Substitutions in a minibinder against a short-chain dehydrogenase/reductase

The target is a short-chain dehydrogenase/reductase (SDR) from the Terrabacteria group, or possibly one domain of it.

Target sequence: MGDGRAGAISVFTESLAAELAPLHITVNAIDPGATDSGWMSEEVKNALLPRFPMGRIGLPEDAARLIAFLASDDGQWITGEIIHSRGGF

Starting binder sequence: MRRRRRLRIVMVMPRGRVPRWARRLARVLRRAGRRGEIDWDALEEVYDEARRDPRGRPGATLFIVEEEEDQ

Here is the predicted structure of the unmutated complex.
């Protein structure tokens, strides 16, 4: 059952992945959350920082590492997943 | 040894509804499964559309990786 935040895209991802798994095609999705790709002022960072339990705001590199892992052989058993790469936010 | 070709799809999610490019991706991949071959021109078009989607921010996202291994 999809809850309202992840409903349609989660069902889409899971369904597509299951259909394509016999072909050795993996399909995953990443939710990178609030990520500072250069748009955040210091005021915005300071407002958001307390909401990150790991004590830092996410960076594009955090998502990029996950993408690289999912694309590699090490990620070959992961398919149909929505992975929230949000540092606990 | 067996050779494996792998296609890895990683979507970085825009909020809200399933984007049009994602549905188009699904159609391309389903066709590839039925035919046993990938239409790379169609995948490139989907990739370009996904990169231009303003909802897919920032540096939006679709990563399509084909891996070939000779074993």
């Amino acid at each position: 059952m999809g809850d309202g935040r992840a409903g349609a895209i989660s069902v889409f991802t899971e369904s597509l992945a299951a259909e394509l798994a016999p072909l050795h095609i993996t399909v995953n999705a990443i939710d990178p959350g609030a990520t500072d790709s250069g748009w955040m002022s210091e005021e915005v960072k300071n407002a958001l920082l307390p909401r990150f339990p790991m004590g830092r705001i996410g960076l594009p590199e955090d998502a990029a590492r996950l993408i690289a892992f999912l694309a590699s052989d090490d990620g070959q058993w992961i398919t149909g997943e929505i992975i929230h790469s949000r540092g606990g936010f | 040894m067996r050779r494996r070709r792998r296609l890895r799809i990683v979507m970085v999610m825009p909020r809200g509804r399933v984007p049009r490019w994602a549905r188009r991706l699904a159609r391309v991949l389903r066709r590839a499964g039925r035919r046993g071959e990938i239409d790379w021109d169609a995948l490139e078009e989907v990739y370009d559309e996904a990169r231009r989607d303003p909802r897919g921010r920032p540096g939006a996202t679709l990563f399509i990786v084909e891996e070939e291994e000779d074993q």

All structures and binding changes are computed predictions, not measurements.

Trial 1 substitutes R to E at position 30 in the binder's helix, where the arginine lies against target E19 and forms a salt bridge with it. Against the starting design, which is the first baseline, the substitution likely loses on predicted binding and is dropped. The variant cannot be placed reliably on the target, but a plausible cause is that an attractive charge pair becomes a repulsive one.

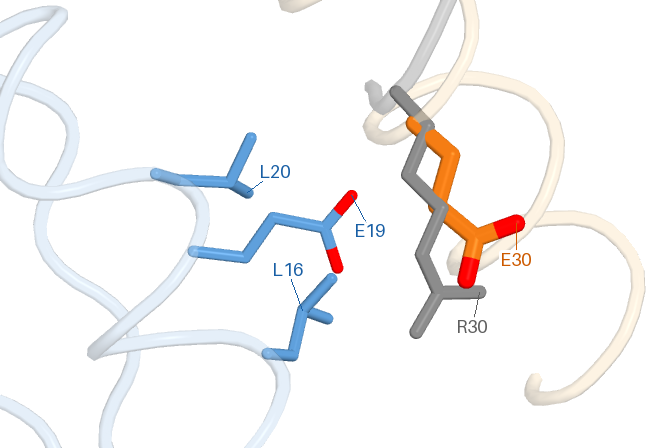
R to E at position 30, overlaid on the earlier design's pose, with the old side chain gray, the new one orange and target L16, E19 and L20 blue. Only one of the repeated predictions is pictured each time, with dashes for its possible hydrogen bonds; a bond that most other predictions lack is treated as absent in the text.

Trial 2 substitutes A to G at position 26, a helix residue resting on target F12 and L16. In the prediction this looks like a wash, and the baseline stands. Glycine only grazes those two residues, suggesting that the alanine methyl group contributes little.

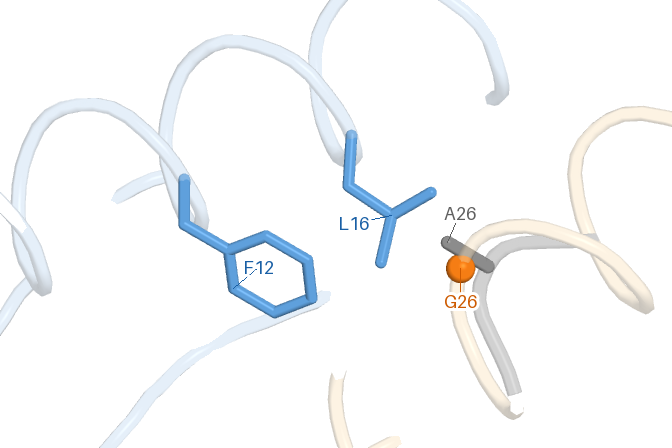
A to G at position 26, with target F12 and L16.

Trial 3 substitutes F to H at position 63 in the second strand, where phenylalanine contacts target I67. The computed result is probably a gain in affinity, and H63 enters the baseline. Histidine keeps the contact, binder V12 now also reaches target I67, and binder R8 leaves target T26. The smaller ring may let the first strand settle closer to I67.

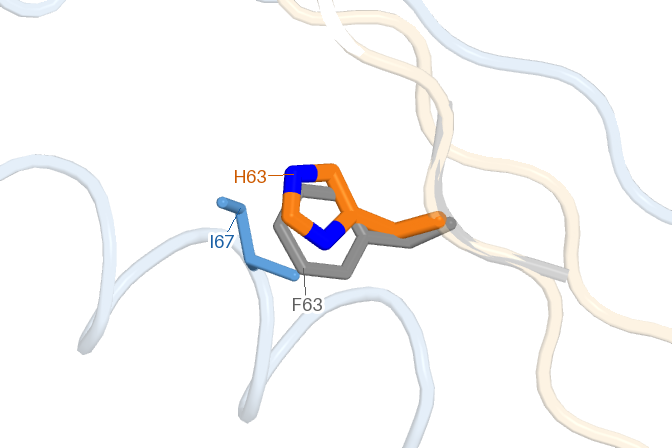
F to H at position 63, with target I67.

Trial 4 substitutes M to L at position 13, at the end of the first strand. The methionine touches target I9 and shares a backbone hydrogen bond with target I30. Against the baseline, leucine likely wins on predicted binding and is carried forward. Both contacts persist, and binder R30 gains one with target L16. Leucine is similarly hydrophobic but shorter and less flexible, so it may fit here at a lower cost in lost motion.

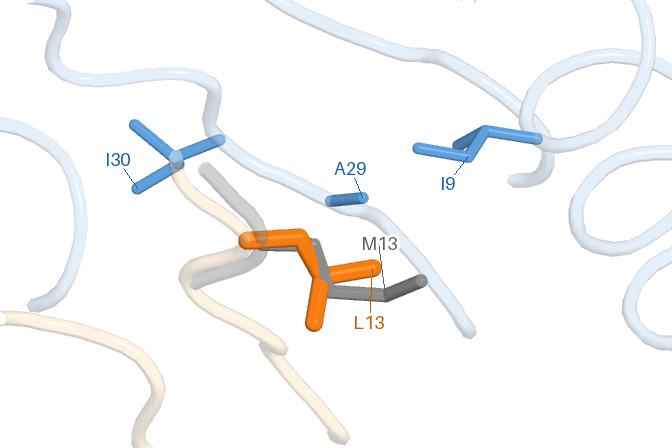
M to L at position 13, with target I9, A29 and I30.

Trial 5 substitutes V to P at position 18, a loop residue lying against target I9 and F12. The modelled variant looks like an improvement and becomes the baseline. Proline contacts target R5 and I9, while binder A26 and R30 lose their packing against target L16 and E19, respectively. These contacts do not readily explain the gain, though proline may usefully stiffen the loop.

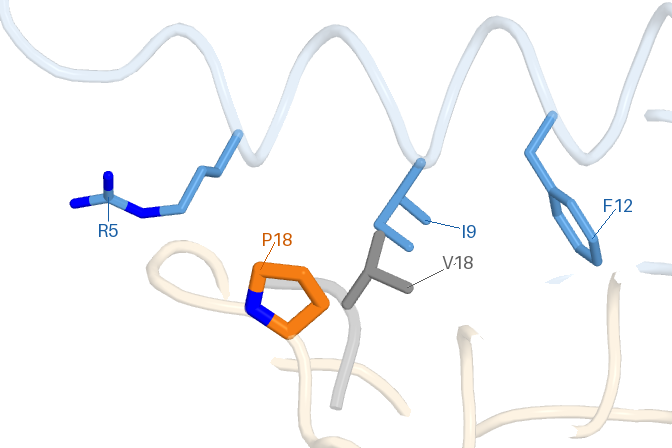
V to P at position 18, with target R5, I9 and F12.

Trial 6 combines L to Y at position 13, P to L at position 14 and R to M at position 15. Binder L13 bonds to the backbone of target I30, P14 rests on target P32, and R15 sits near the like-charged target R86. The prediction is probably a large loss in affinity, and the set is discarded. No dependable bound arrangement emerges. Added bulk at the strand's end or loss of the rigid proline could be responsible.

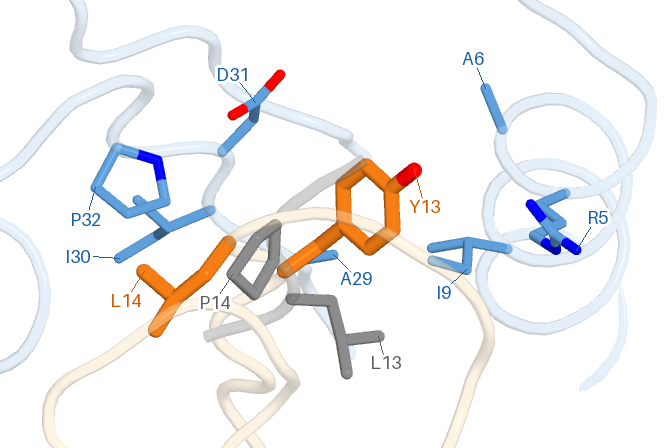
L to Y at position 13 and P to L at position 14, with target residues including I9, I30 and P32.

Trial 7 combines R to F at position 8, L to F at position 13 and P to E at position 14. In the first strand, binder R8 contacts target A71, S72 and Q76, hydrogen bonds to the S72 backbone and forms a salt bridge with D73. Binder L13 and P14 meet target I30 and P32. Against the baseline, the set likely loses heavily on predicted binding and is not kept. Its position on the target is uncertain. Phenylalanine cannot replace the polar bonds of R8, but the other substitutions may also contribute.

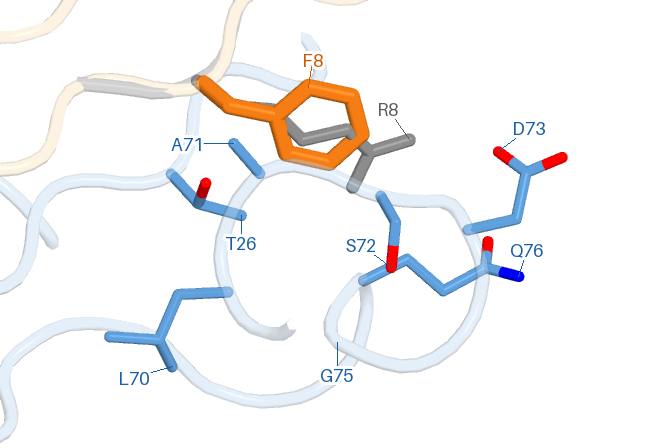
R to F at position 8, with target residues including A71, S72, D73 and Q76.

Trial 8 combines R to N at position 3, G to A at position 33 and E to L at position 69. Neither loop residue, R3 or E69, has a lasting target contact, while G33 in the helix brushes target E19, L20 and L23. As modelled, this looks like an improvement, and all three join the baseline. N3 stays free, A33 adds a faint contact with target L16, and L69 lies against target H24. Binder P18 and I38 lose contact with target I9 and I25, respectively. The new leucine contact or a steadier helix could explain the gain, but neither is tested alone.

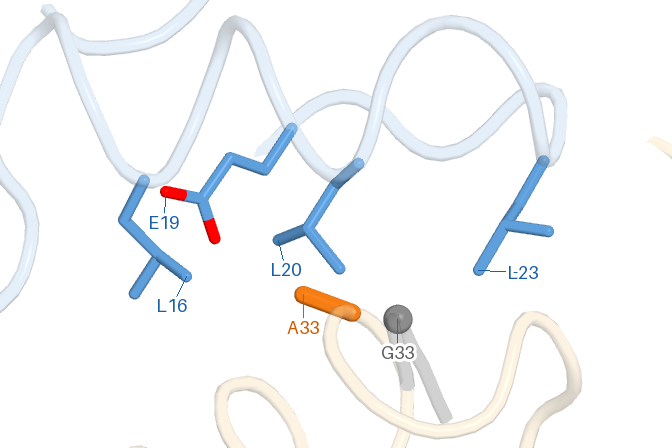
G to A at position 33, with target L16, E19, L20 and L23.

Trial 9 substitutes I to E at position 9 in the first strand. The isoleucine sits against target V27 and makes backbone hydrogen bonds with target T26 and N28. The computed effect is probably a large loss in affinity, so isoleucine stays. No reliable complex is obtained. Burying a charge beside a valine would be costly and may disrupt the strand pairing.

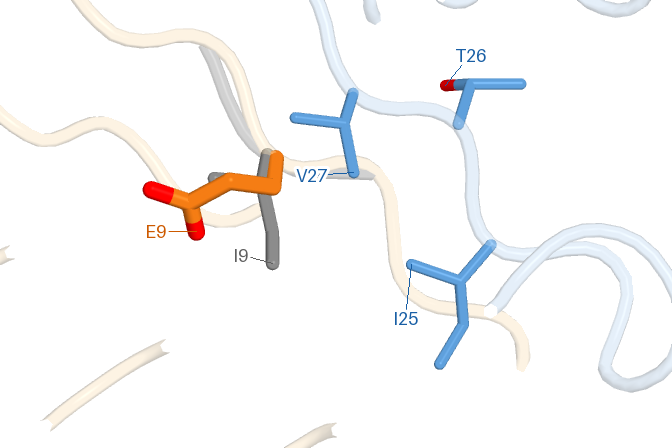
I to E at position 9, with target I25, T26 and V27.

Trial 10 makes three loop substitutions: M to P at position 1, R to P at position 15 and P to Q at position 18. Binder M1 has no persistent contact, R15 lies near target R86, and P18 now touches target G7. Against the baseline, the set likely ties on predicted binding and is not adopted. P15 contacts target D31 and Q18 contacts target I9. Relief of the charge repulsion may matter little, or may be offset by losing P18.

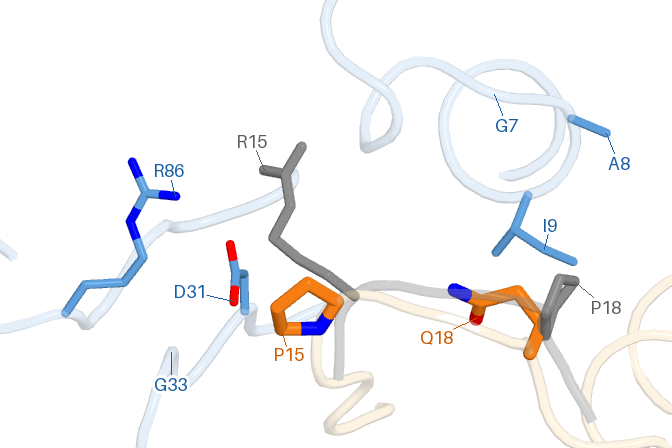
R to P at position 15 and P to Q at position 18, with target residues including G7, I9, D31 and R86.

Trial 11 substitutes R to P at position 17, a loop site without a consistent target contact. The prediction looks like a wash, and arginine is retained. Proline does not engage the target either, which probably explains the tolerance.

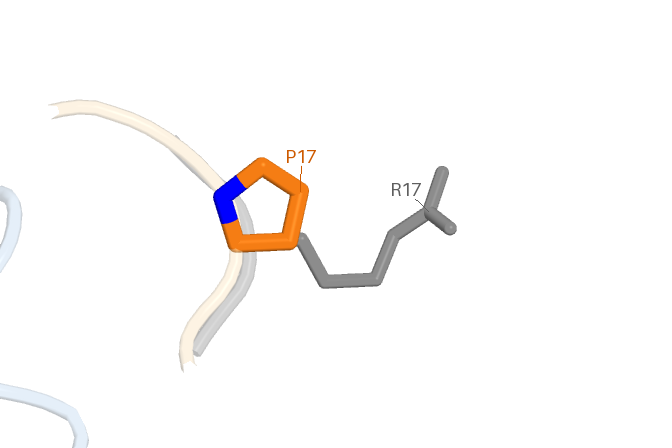
R to P at position 17, with no target residue near enough to show.

Trial 12 substitutes A to E at position 26, where alanine now contacts target V11 and F12. There is probably no real difference in computed affinity, and the baseline is unchanged. Glutamate keeps only the V11 contact. Together with the glycine variant, this suggests a site that does not depend on a close fit.

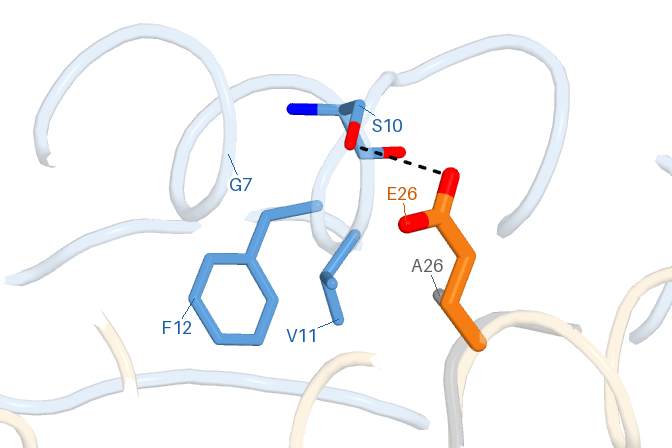
A to E at position 26, with target G7, S10, V11 and F12.

Trial 13 combines R to G at position 8, L to M at position 13 and E to D at position 37. Binder R8 bonds to the backbones of target A71 and S72 and pairs with D73, L13 bonds to target I30, and the loop residue E37 skims target L23. Against the baseline, the set likely loses by a wide margin on predicted binding and is rejected. M13 and D37 preserve their predecessors' contacts, but G8 only grazes target T26 and A71. Binder R6 takes up the hydrogen bonds to A71 and S72, and binder I9 gains target I25. Losing R8 is a plausible cause, although the set also reverses the favorable substitution of trial 4.

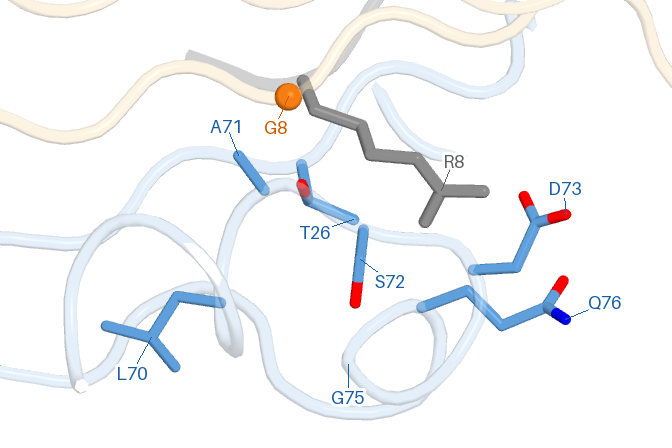
R to G at position 8, with target residues including T26, A71, S72 and D73.

Trial 14 combines R to S at position 5, I to K at position 9 and L to I at position 29. In the first strand, binder R5 lightly touches target L23 and H24, while I9 pairs with target T26 and N28 and contacts V27. In the helix, L29 rests on target L20 and V27. The modelled variant looks like a large step backward and is dropped. It has no trustworthy placement on the target. As in trial 9, a charge at position 9 is suspect, though its effect is not isolated here.

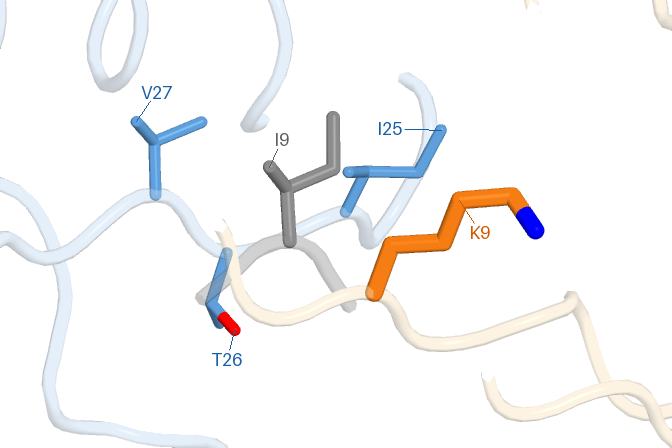
I to K at position 9, with target I25, T26 and V27.

Trial 15 substitutes only L to Y at position 13, where leucine shares a backbone hydrogen bond with target I30. The prediction is probably a large loss in affinity, and leucine stays. Tyrosine keeps that bond and contacts target I9 and A29. Binder R6 gains a salt bridge with target D73, and binder A22 and A26 gain target F12 and L16, respectively. However, binder L7 loses its backbone bond to target H24, P14 leaves target P32, and R30 leaves target L16. The bulky ring may shift the binder at the expense of strand pairing, and could also account for trial 6.

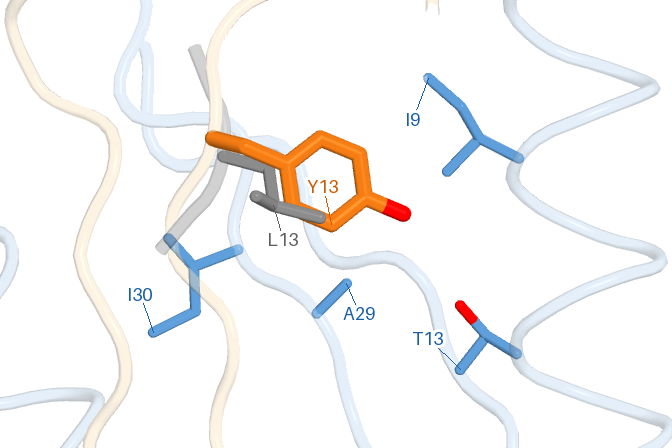
L to Y at position 13, with target I9, T13, A29 and I30.

Trial 16 combines N to D at position 3, R to P at position 15 and A to E at position 26. Binder N3 has no lasting contact, R15 is near target R86, and A26 touches target V11 and F12. Against the baseline, the set likely ties on predicted binding and is not carried forward. D3 stays free, P15 meets target D31, E26 keeps target F12, and binder P18 regains target I9. Removing the like-charge pair again brings no net benefit, suggesting that the repulsion is minor.

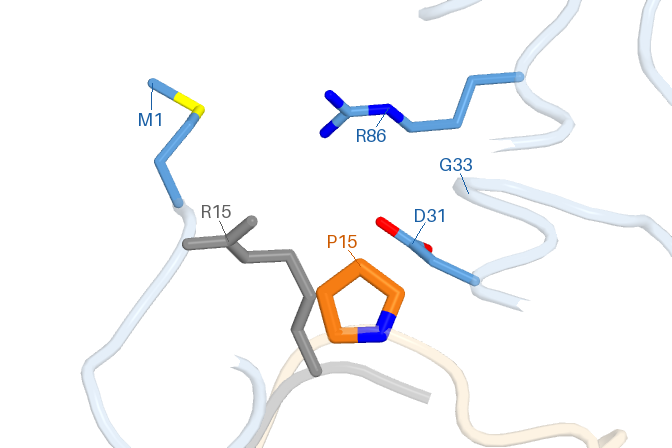
R to P at position 15, with target M1, D31, G33 and R86.

The best design is that of trial 8, which is predicted to bind far better than the start, with a confidently modelled interface. Its new residues are N3, L13, P18, A33, H63 and L69.

Final binder sequence: MRNRRRLRIVMVLPRGRPPRWARRLARVLRRAARRGEIDWDALEEVYDEARRDPRGRPGATLHIVEEELDQ

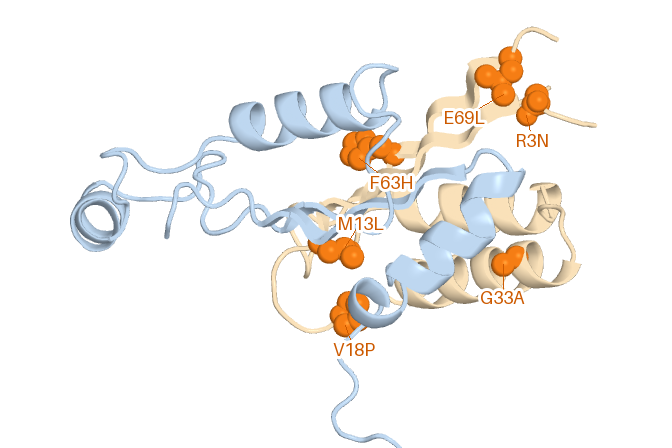
The final complex, with the target pale blue, the binder pale orange and the substituted side chains as orange spheres.

The predictions favor a binder strand that pairs with the target backbone from H24 to I30 through binder positions 7, 9, 11 and 13. They favor hydrophobic side chains along it, notably isoleucine at 9 against target V27 and a compact leucine at 13, with arginine at 8 reaching target D73. Histidine is preferred to phenylalanine at 63 beside target I67, and proline to valine at 18. Binder P14 and L29 add nonpolar contacts, while A33 and L69 are supported only as part of a group. Positions 15, 17 and 26 appear tolerant. The predictions disfavor a charge at 9, a large aromatic ring at 13, an acid at 30 near target E19, and probably the removal of R8.